Target, a peptidase C51 domain-containing protein from Sulfurimonas (possibly one domain of it): MKKIILGFSLLLAFFTGCAQKEVVAISEPKVIEIQPVAEPKRDEDSIIRKAIVESALKYLNKNDGHDCSGFVDLVNSQSGEVFYKSDELYKYFDNTNRSKAIFNIMKTKNKLVTTMLPKVGDLVFFEDTLQKTKRKSGSFNITHVGIVMQVDADGTVHFIHNIQGKNRIDQLNMNFANSQVLSGKNVNSYLKRCPKNRQKQECLGSFFFSAYGAPTPNRYIELSKN

Starting minibinder, 88 residues: MRELLERLYEALEEGDVEEFARLAKRFAKGLLARVDPTSPFSELVVRLYRSVDEFGIRVQATQDPEEAERYRREMIRRVIRAERRLRR

Structure prediction before any mutation:
């Protein structure tokens, strides 16, 4: 058997499948201390991102927003509509869902993140977490969205999202996409229940990750046009 | 996997950058779903998946056609290399 030469050496987990029924909410709340990264940046960007995080935390463990895109819309409205103007969003539906409309407006406004990791306050988008919806040819099936709360040195992204009636913090790490736990640390959370005969990695958020969107348009795409 | 690769080439020839990125990601997801996490190949598959995802993000976000073409060529090189390793 020939090998793929891509450069890493790793890692192992073996699974026989997961219970169909998700029994979440188990966790004694592991208090994750969320803190903004202090950098010599523009004051406005830091203020905006802090406001996003503070707004999102007010609803931690509650059901405010009622679903994933409703939670994001709630936080957007309380943070000065920095992600998008609510009265503009209707123009971006493409016969799918609100999460996709939010993604479309972020893409159109050049707010998609092009770096490997997000910043605190970015949106995180996931695809294919629901049954496939009708969409234009070639477009991604965005079906879920959350808000980035913290980024660890190992690349673990902590994000808050409304899932199963609750605004909770889960984890995403694309460096270890097929691992839920690495060295005792949760690095990827489930976004779907695992049927008994599926590999665990098919149910982790990393399997569904699509993109990030920034709250401010201060990325210098203009330089590439010159 | 082979059929998916052929569809990837078709998307490349048609110039549909987003469909190409979507198919490349579907290919990498297929590998990720099938690899035994305890296999020595697991890390290689995870890195391919992350790489394809990163290129898909950049393809979607870039407004520069030359940069988009560079990302697309890199993605297909990686997909072809992975397919060749798996055929043996």
């Amino acid at each position: 058997m020939k090998k793929i030469i891509l450069g890493f050496s790793l890692l192992l987990a073996f699974f026989t499948g997961c219970a169909q029924k998700e029994v979440v909410a188990i966790s004694e709340p592991k208090v994750i201390e969320i803190q903004p990264v202090a950098e010599p940046k523009r004051d406005e960007d830091s203020i905006i991102r802090k406001a996003i995080v503070e707004s999102a935390l007010k609803y931690l463990n509650k059901n405010d927003g009622h679903d994933c895109s409703g939670f994001v819309d709630l936080v957007n409205s309380q943070s000065g509509e920095v992600f998008y103007k609510s009265d503009e969003l209707y123009k971006y539906f493409d016969n799918t869902n609100r999460s996709k409309a939010i993604f479309n407006i972020m893409k159109t406004k050049n707010k998609l993140v092009t770096t490997m990791l997000p910043k605190v306050g970015d949106l995180v988008f996931f695809e294919d977490t629901l049954q496939k919806t009708k969409r234009k040819s070639g477009s991604f099936n965005i079906t879920h969205v959350g808000i980035v709360m913290q980024v660890d040195a190992d690349g673990t992204v902590h994000f808050i999202h409304n899932i199963q009636g609750k605004n909770r913090i889960d984890q995403l790490n694309m460096n270890f996409a097929n691992s839920q736990v690495l060295s005792g640390k949760n690095v990827n959370s489930y976004l779907k229940r695992c049927p008994k005969n599926r590999q665990k990695q098919e149910c982790l958020g990393s399997f569904f990750f699509s993109a990030y969107g920034a709250p401010t348009p201060n990325r210098y795409i203009e330089l590439s046009k010159n | 996997m082979r059929e998916l690769l052929e569809r990837l080439y078709e998307a490349l020839e048609e110039g549909d950058v987003e469909e190409f990125a979507r198919l490349a990601k579907r290919f990498a997801k297929g590998l990720l779903a099938r690899v035994d996490p305890t296999s020595p190949f697991s890390e290689l598959v995870v890195r391919l998946y992350r790489s394809v995802d990163e290129f898909g993000i950049r393809v979607q976000a870039t407004q520069d056609p030359e940069e988009a073409e560079r990302y697309r060529r890199e993605m297909i090189r990686r997909v072809i290399r992975a397919e060749r390793r798996l055929r043996r």

The site combined the target's loop residues T114 to M116, S137 to F140 and M174 to N178 with the stretch from Q201 to A211. Helix 2 of the binder brought charged side chains to the target's K107, E127 and D128, while helix 3 lay along its F176, M174, M116 and F209. All structures and outcomes here were computed, with effects on binding inferred from how the modelled interfaces scored.

The variant I57→V was predicted to be severely damaging. In helix 3, I57 had packed against the target's F209 and A211. Valine, one carbon shorter, kept A211 but exchanged F209 for T114. The pose shifted, and the binder's L32 lost the target's F207. Giving up two aromatic contacts may explain the drop, and the starting design remained the template.

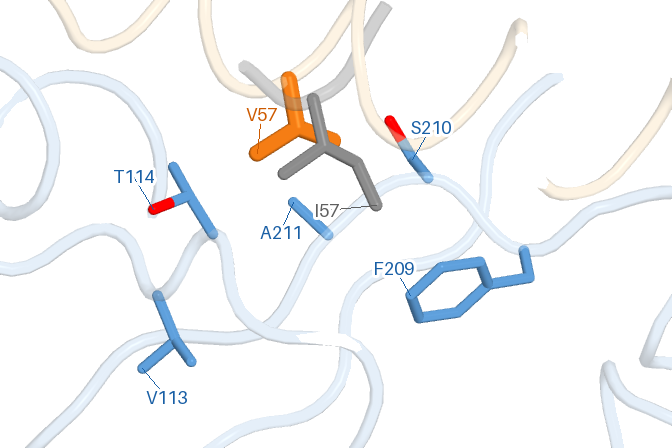
I57→V beside the target's T114, F209 and A211, with the old side chain gray, the new one orange and target residues blue. In every panel, a dashed line is a polar contact in that particular model; a bond that most other predictions lack is treated as absent in the text.

E18→D was inferior by the score and was set aside. The shorter acid in helix 2 preserved the salt bridge to the target's K107 and added packing on F140. As the binder shifted, its Q60 and A61 gained contacts, but its A33 left the target's F207 and its I57 left A211. Holding the charge pair with less reach may have cost packing elsewhere.

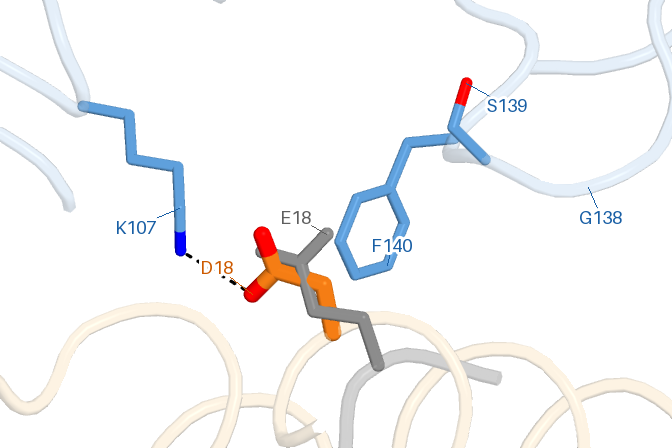
E18→D with the target's K107, G138, S139 and F140.

E54→Q was predicted to bind better and became the template. Both side chains at this helix 3 position packed on the target's M116, although the pose moved. A neutral amide plausibly suits a methionine neighbor better than a carboxylate, which is costly to shield from water.

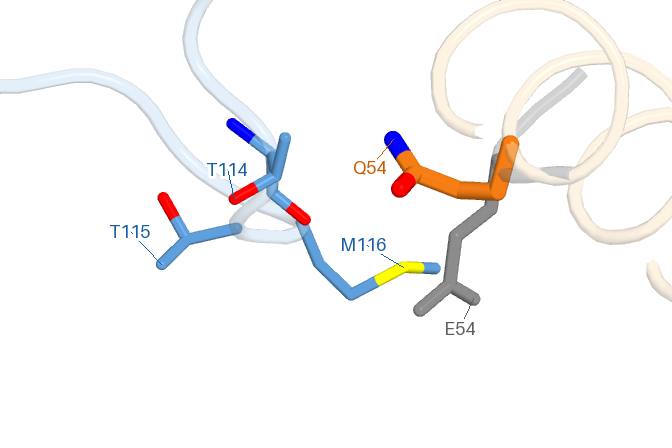
E54→Q with the target's T114, T115 and M116.

On the new template, I57→V was predicted to be tolerated, scoring about the same, and was not adopted. Here I57 packed on the target's F140 and A211, and valine retained both through a shift in pose. Unlike before, there was no F209 contact to lose, which suggests that the cost of shortening this side chain depended on how the helix was seated.

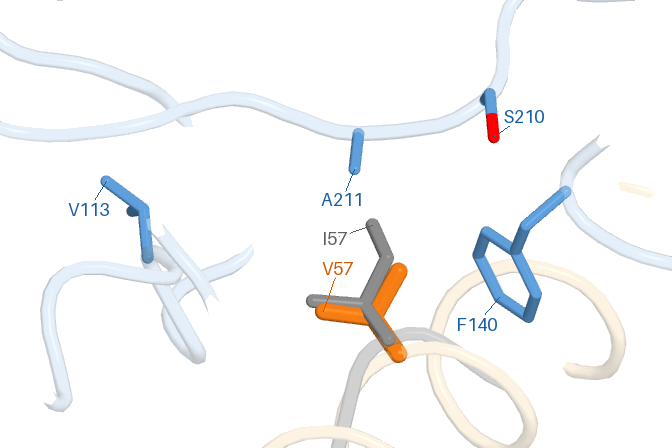
I57→V near the target's F140 and A211, with the old binder laid onto the new pose.

L12→Y was superior by the score and joined E54→Q in the template. Neither residue at this helix 1 position made steady contact with the target. The binder's R58 gained packing on the target's T114, so the effect may have been indirect, but the contacts did not establish a cause.

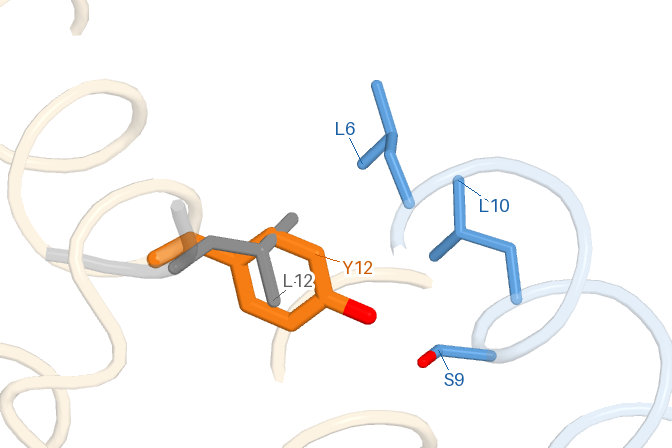
L12→Y with the target's L6, S9 and L10, the old binder laid onto the new pose.

Y49→H was predicted to bind worse and was dropped. From helix 3, tyrosine had packed on the target's M174, A177 and S206 and hydrogen-bonded to the backbone of S206 and F207. Histidine only grazed those residues, probably because its smaller ring could neither fill the space nor reach the backbone. In the shifted pose, the binder's K25 gained packing on the target's E127, while its R22 and A33 lost G138 and F207, respectively.

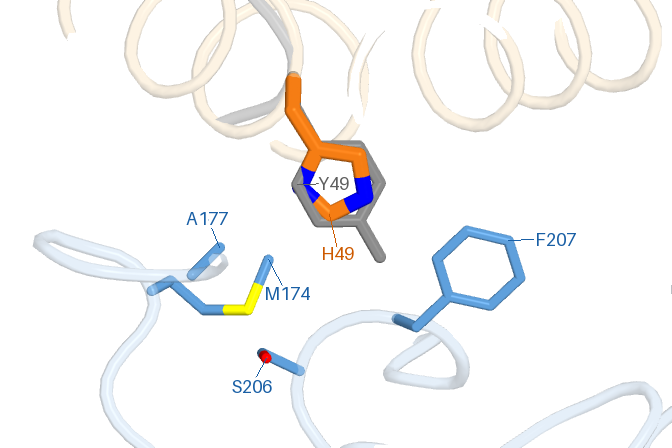
Y49→H among the target's M174, A177, S206 and F207, with the old binder laid onto the new pose.

D53→A left the score essentially unchanged, so the template stood. The helix 3 aspartate had rested on the target's F209, whereas alanine only brushed M116, M174 and F209. The pose shifted, the binder's L32 gained the target's A177, and the salt bridges from binder E18 to K107 and binder K29 to E127 disappeared. Neither the aspartate nor those bridges seemed essential.

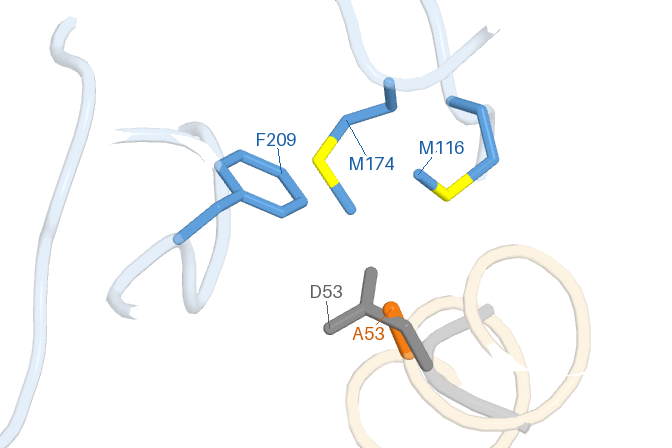
D53→A near the target's M116, M174 and F209, with the old binder laid onto the new pose.

D36→P was predicted to be advantageous and was carried forward. In the loop between helices 2 and 3, aspartate had made no lasting target contact, and proline only skimmed the target's N178 and Q201. Its neighbors gained more as the pose shifted: the V35 backbone hydrogen-bonded to the target's N178, P37 packed on that same residue, and L32 reached A177. The binder's E18 lost the target's K107 and G138. Proline restricts the backbone and may have held the loop in a shape that fitted N178.

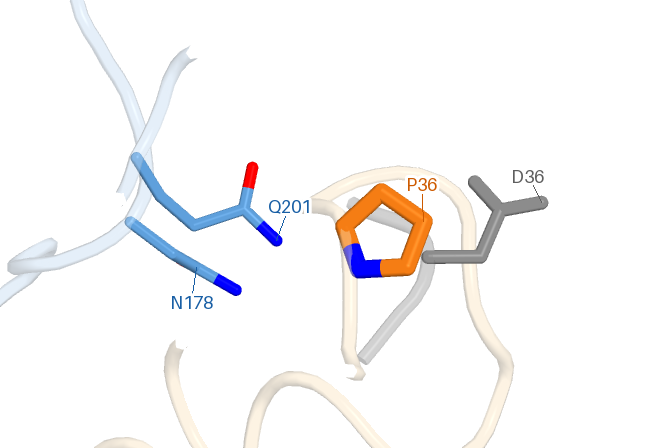
D36→P beside the target's N178 and Q201, with the old binder laid onto the new pose.

V46→E was far inferior by the score and was discarded. Like valine, glutamate packed from helix 3 on the target's F176 and N178, and it even added a hydrogen bond to the N178 backbone. However, the binder's L32 lost the target's A177, and its R50 lost both M174 and N175. One new bond apparently could not pay for placing a charge against an aromatic ring and disturbing nearby contacts.

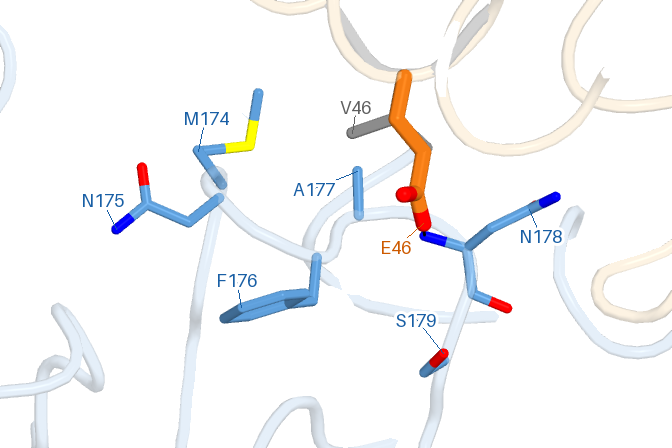
V46→E against the target's M174 to S179, including F176 and N178.

L32→Y was predicted to bind much worse and was not kept. Near the end of helix 2, leucine had packed on the target's A177, N178 and F207, with its backbone hydrogen-bonded to Q201. Tyrosine kept A177 and F207 and bonded to the backbone of S206 and F207, but gave up N178 and Q201. The shifted binder gained some distant contacts, yet its A33, V46 and Y49 lost the target's Q201, F176 and A177, respectively. The ring may have intruded on backbone sites already served by the binder's Y49.

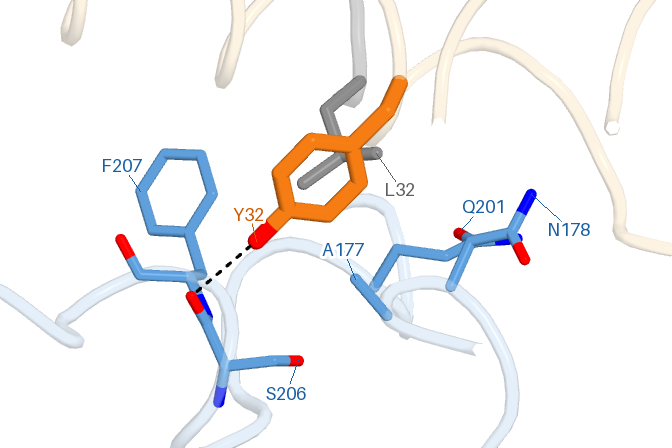
L32→Y with the target's A177, N178, Q201, S206 and F207.

L32→K was also predicted to be highly damaging, leaving the template as it was. No reliable binding arrangement emerged, so the lysine's contacts could not be read. A charge was presumably ill suited to the space leucine had filled between the target's A177 and F207.

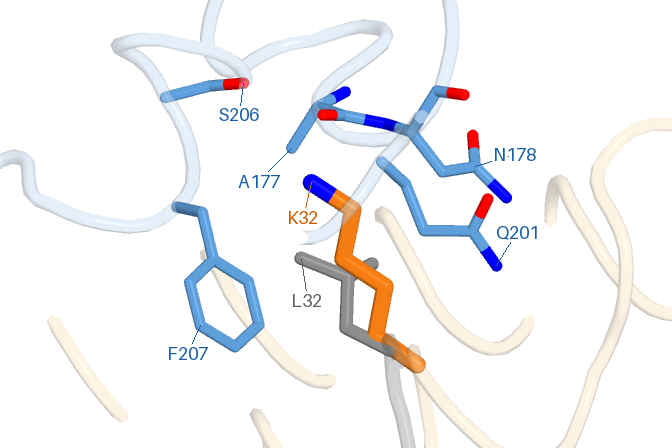
L32→K laid onto the earlier design's pose, near the target's A177, N178 and F207.

With Y49→D, predicted binding was far worse, and tyrosine stayed. Aspartate made no persistent target contact, and the binder adopted a different pose. Together with the histidine variant, this suggested that the target's M174, A177 and S206 needed a large ring with enough reach to bond to the backbone.

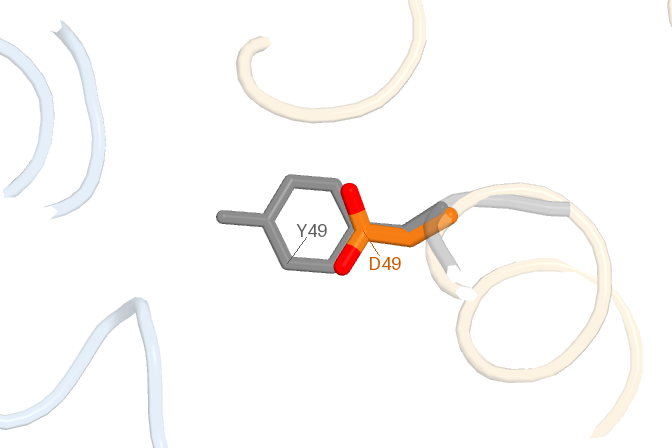
Y49→D with the old binder laid onto the new pose and no target residue near enough to be drawn.

R26→L was predicted to be neutral and was not taken up. Either side chain packed from helix 2 on the target's S137, so the charge appeared dispensable. With a shift in pose, the binder's R22 bonded to the target's S137 backbone and its I57 packed on F140, without a clear benefit.

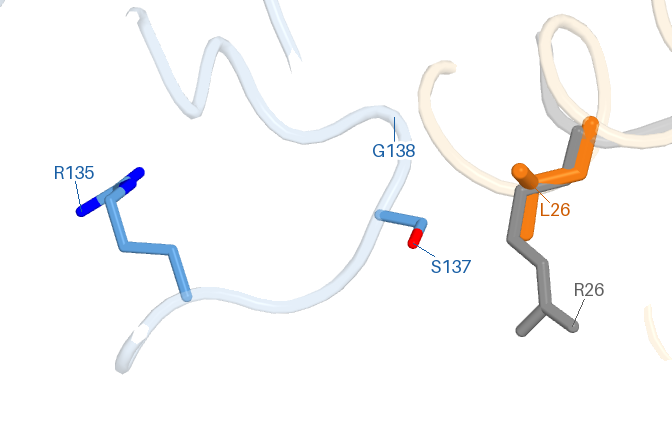
R26→L near the target's R135, S137 and G138.

R50→D proved greatly inferior by the score and was rejected. The helix 3 arginine had packed on the target's M116 and M174 while hydrogen-bonding to N175 and the M116 backbone. With aspartate, the complex could not be modelled confidently. The short acid lacked both arginine's long aliphatic stem and its hydrogen-bond donors, though length and charge were not tested separately.

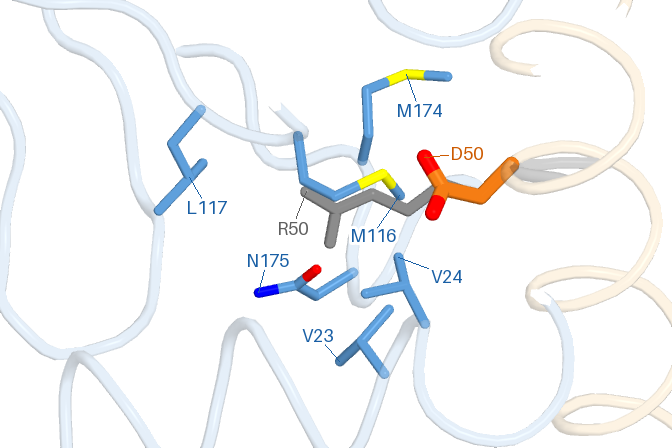
R50→D laid onto the earlier design's pose, near the target's M116, M174 and N175.

L32→W was predicted to bind worse and did not replace the template. Tryptophan retained leucine's packing on the target's A177 and F207, added S206 and hydrogen-bonded to N178. The pose shifted and brought new contacts elsewhere, but the backbones of binder residues 32, 33 and 35 lost hydrogen bonds to the target's Q201 or N178, and binder K25 lost its bond to F209. As with tyrosine, extra bulk seemed to unseat the end of helix 2.

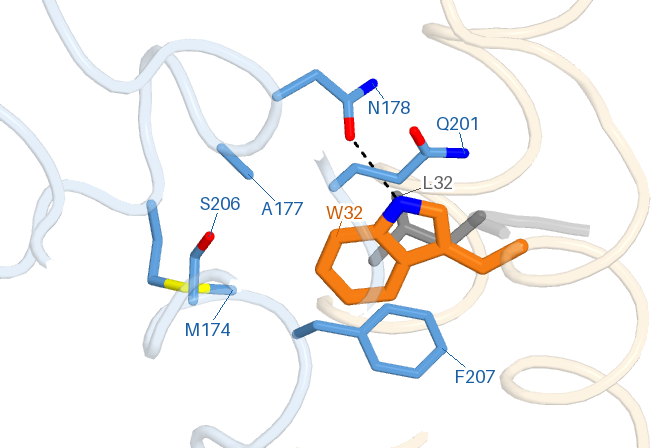
L32→W with the target's A177, N178, Q201, S206 and F207.

The best design carried E54→Q + L12→Y + D36→P. It was predicted to bind far better than the start, with a confidently modelled interface.

Final sequence: MRELLERLYEAYEEGDVEEFARLAKRFAKGLLARVPPTSPFSELVVRLYRSVDQFGIRVQATQDPEEAERYRREMIRRVIRAERRLRR

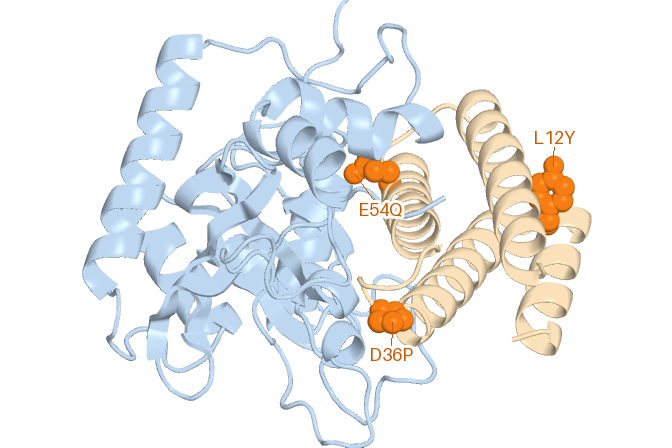
The final complex, with the target pale blue, the binder pale orange and side chains differing from the start as orange spheres.

The predictions favored a binder anchored on the target's M174 to N178 and S206 to F207. Four binder positions carried this contact: a moderately sized aliphatic L32 between A177 and F207, a nonpolar V46 against F176, a Y49 that both packed and bonded to backbone, and a long, hydrogen-bond-donating R50 across M116, M174 and N175. Around them, the models preferred neutral glutamine at binder position 54, proline at 36 and, for unclear reasons, tyrosine at 12. Isoleucine at 57 and glutamate at 18 were safer than their shorter relatives, while 26 and 53 each tolerated a nonpolar replacement. The changes to avoid, by these predictions, were aromatic bulk or lysine at 32, acids at 46, 49 or 50, and a smaller ring at 49.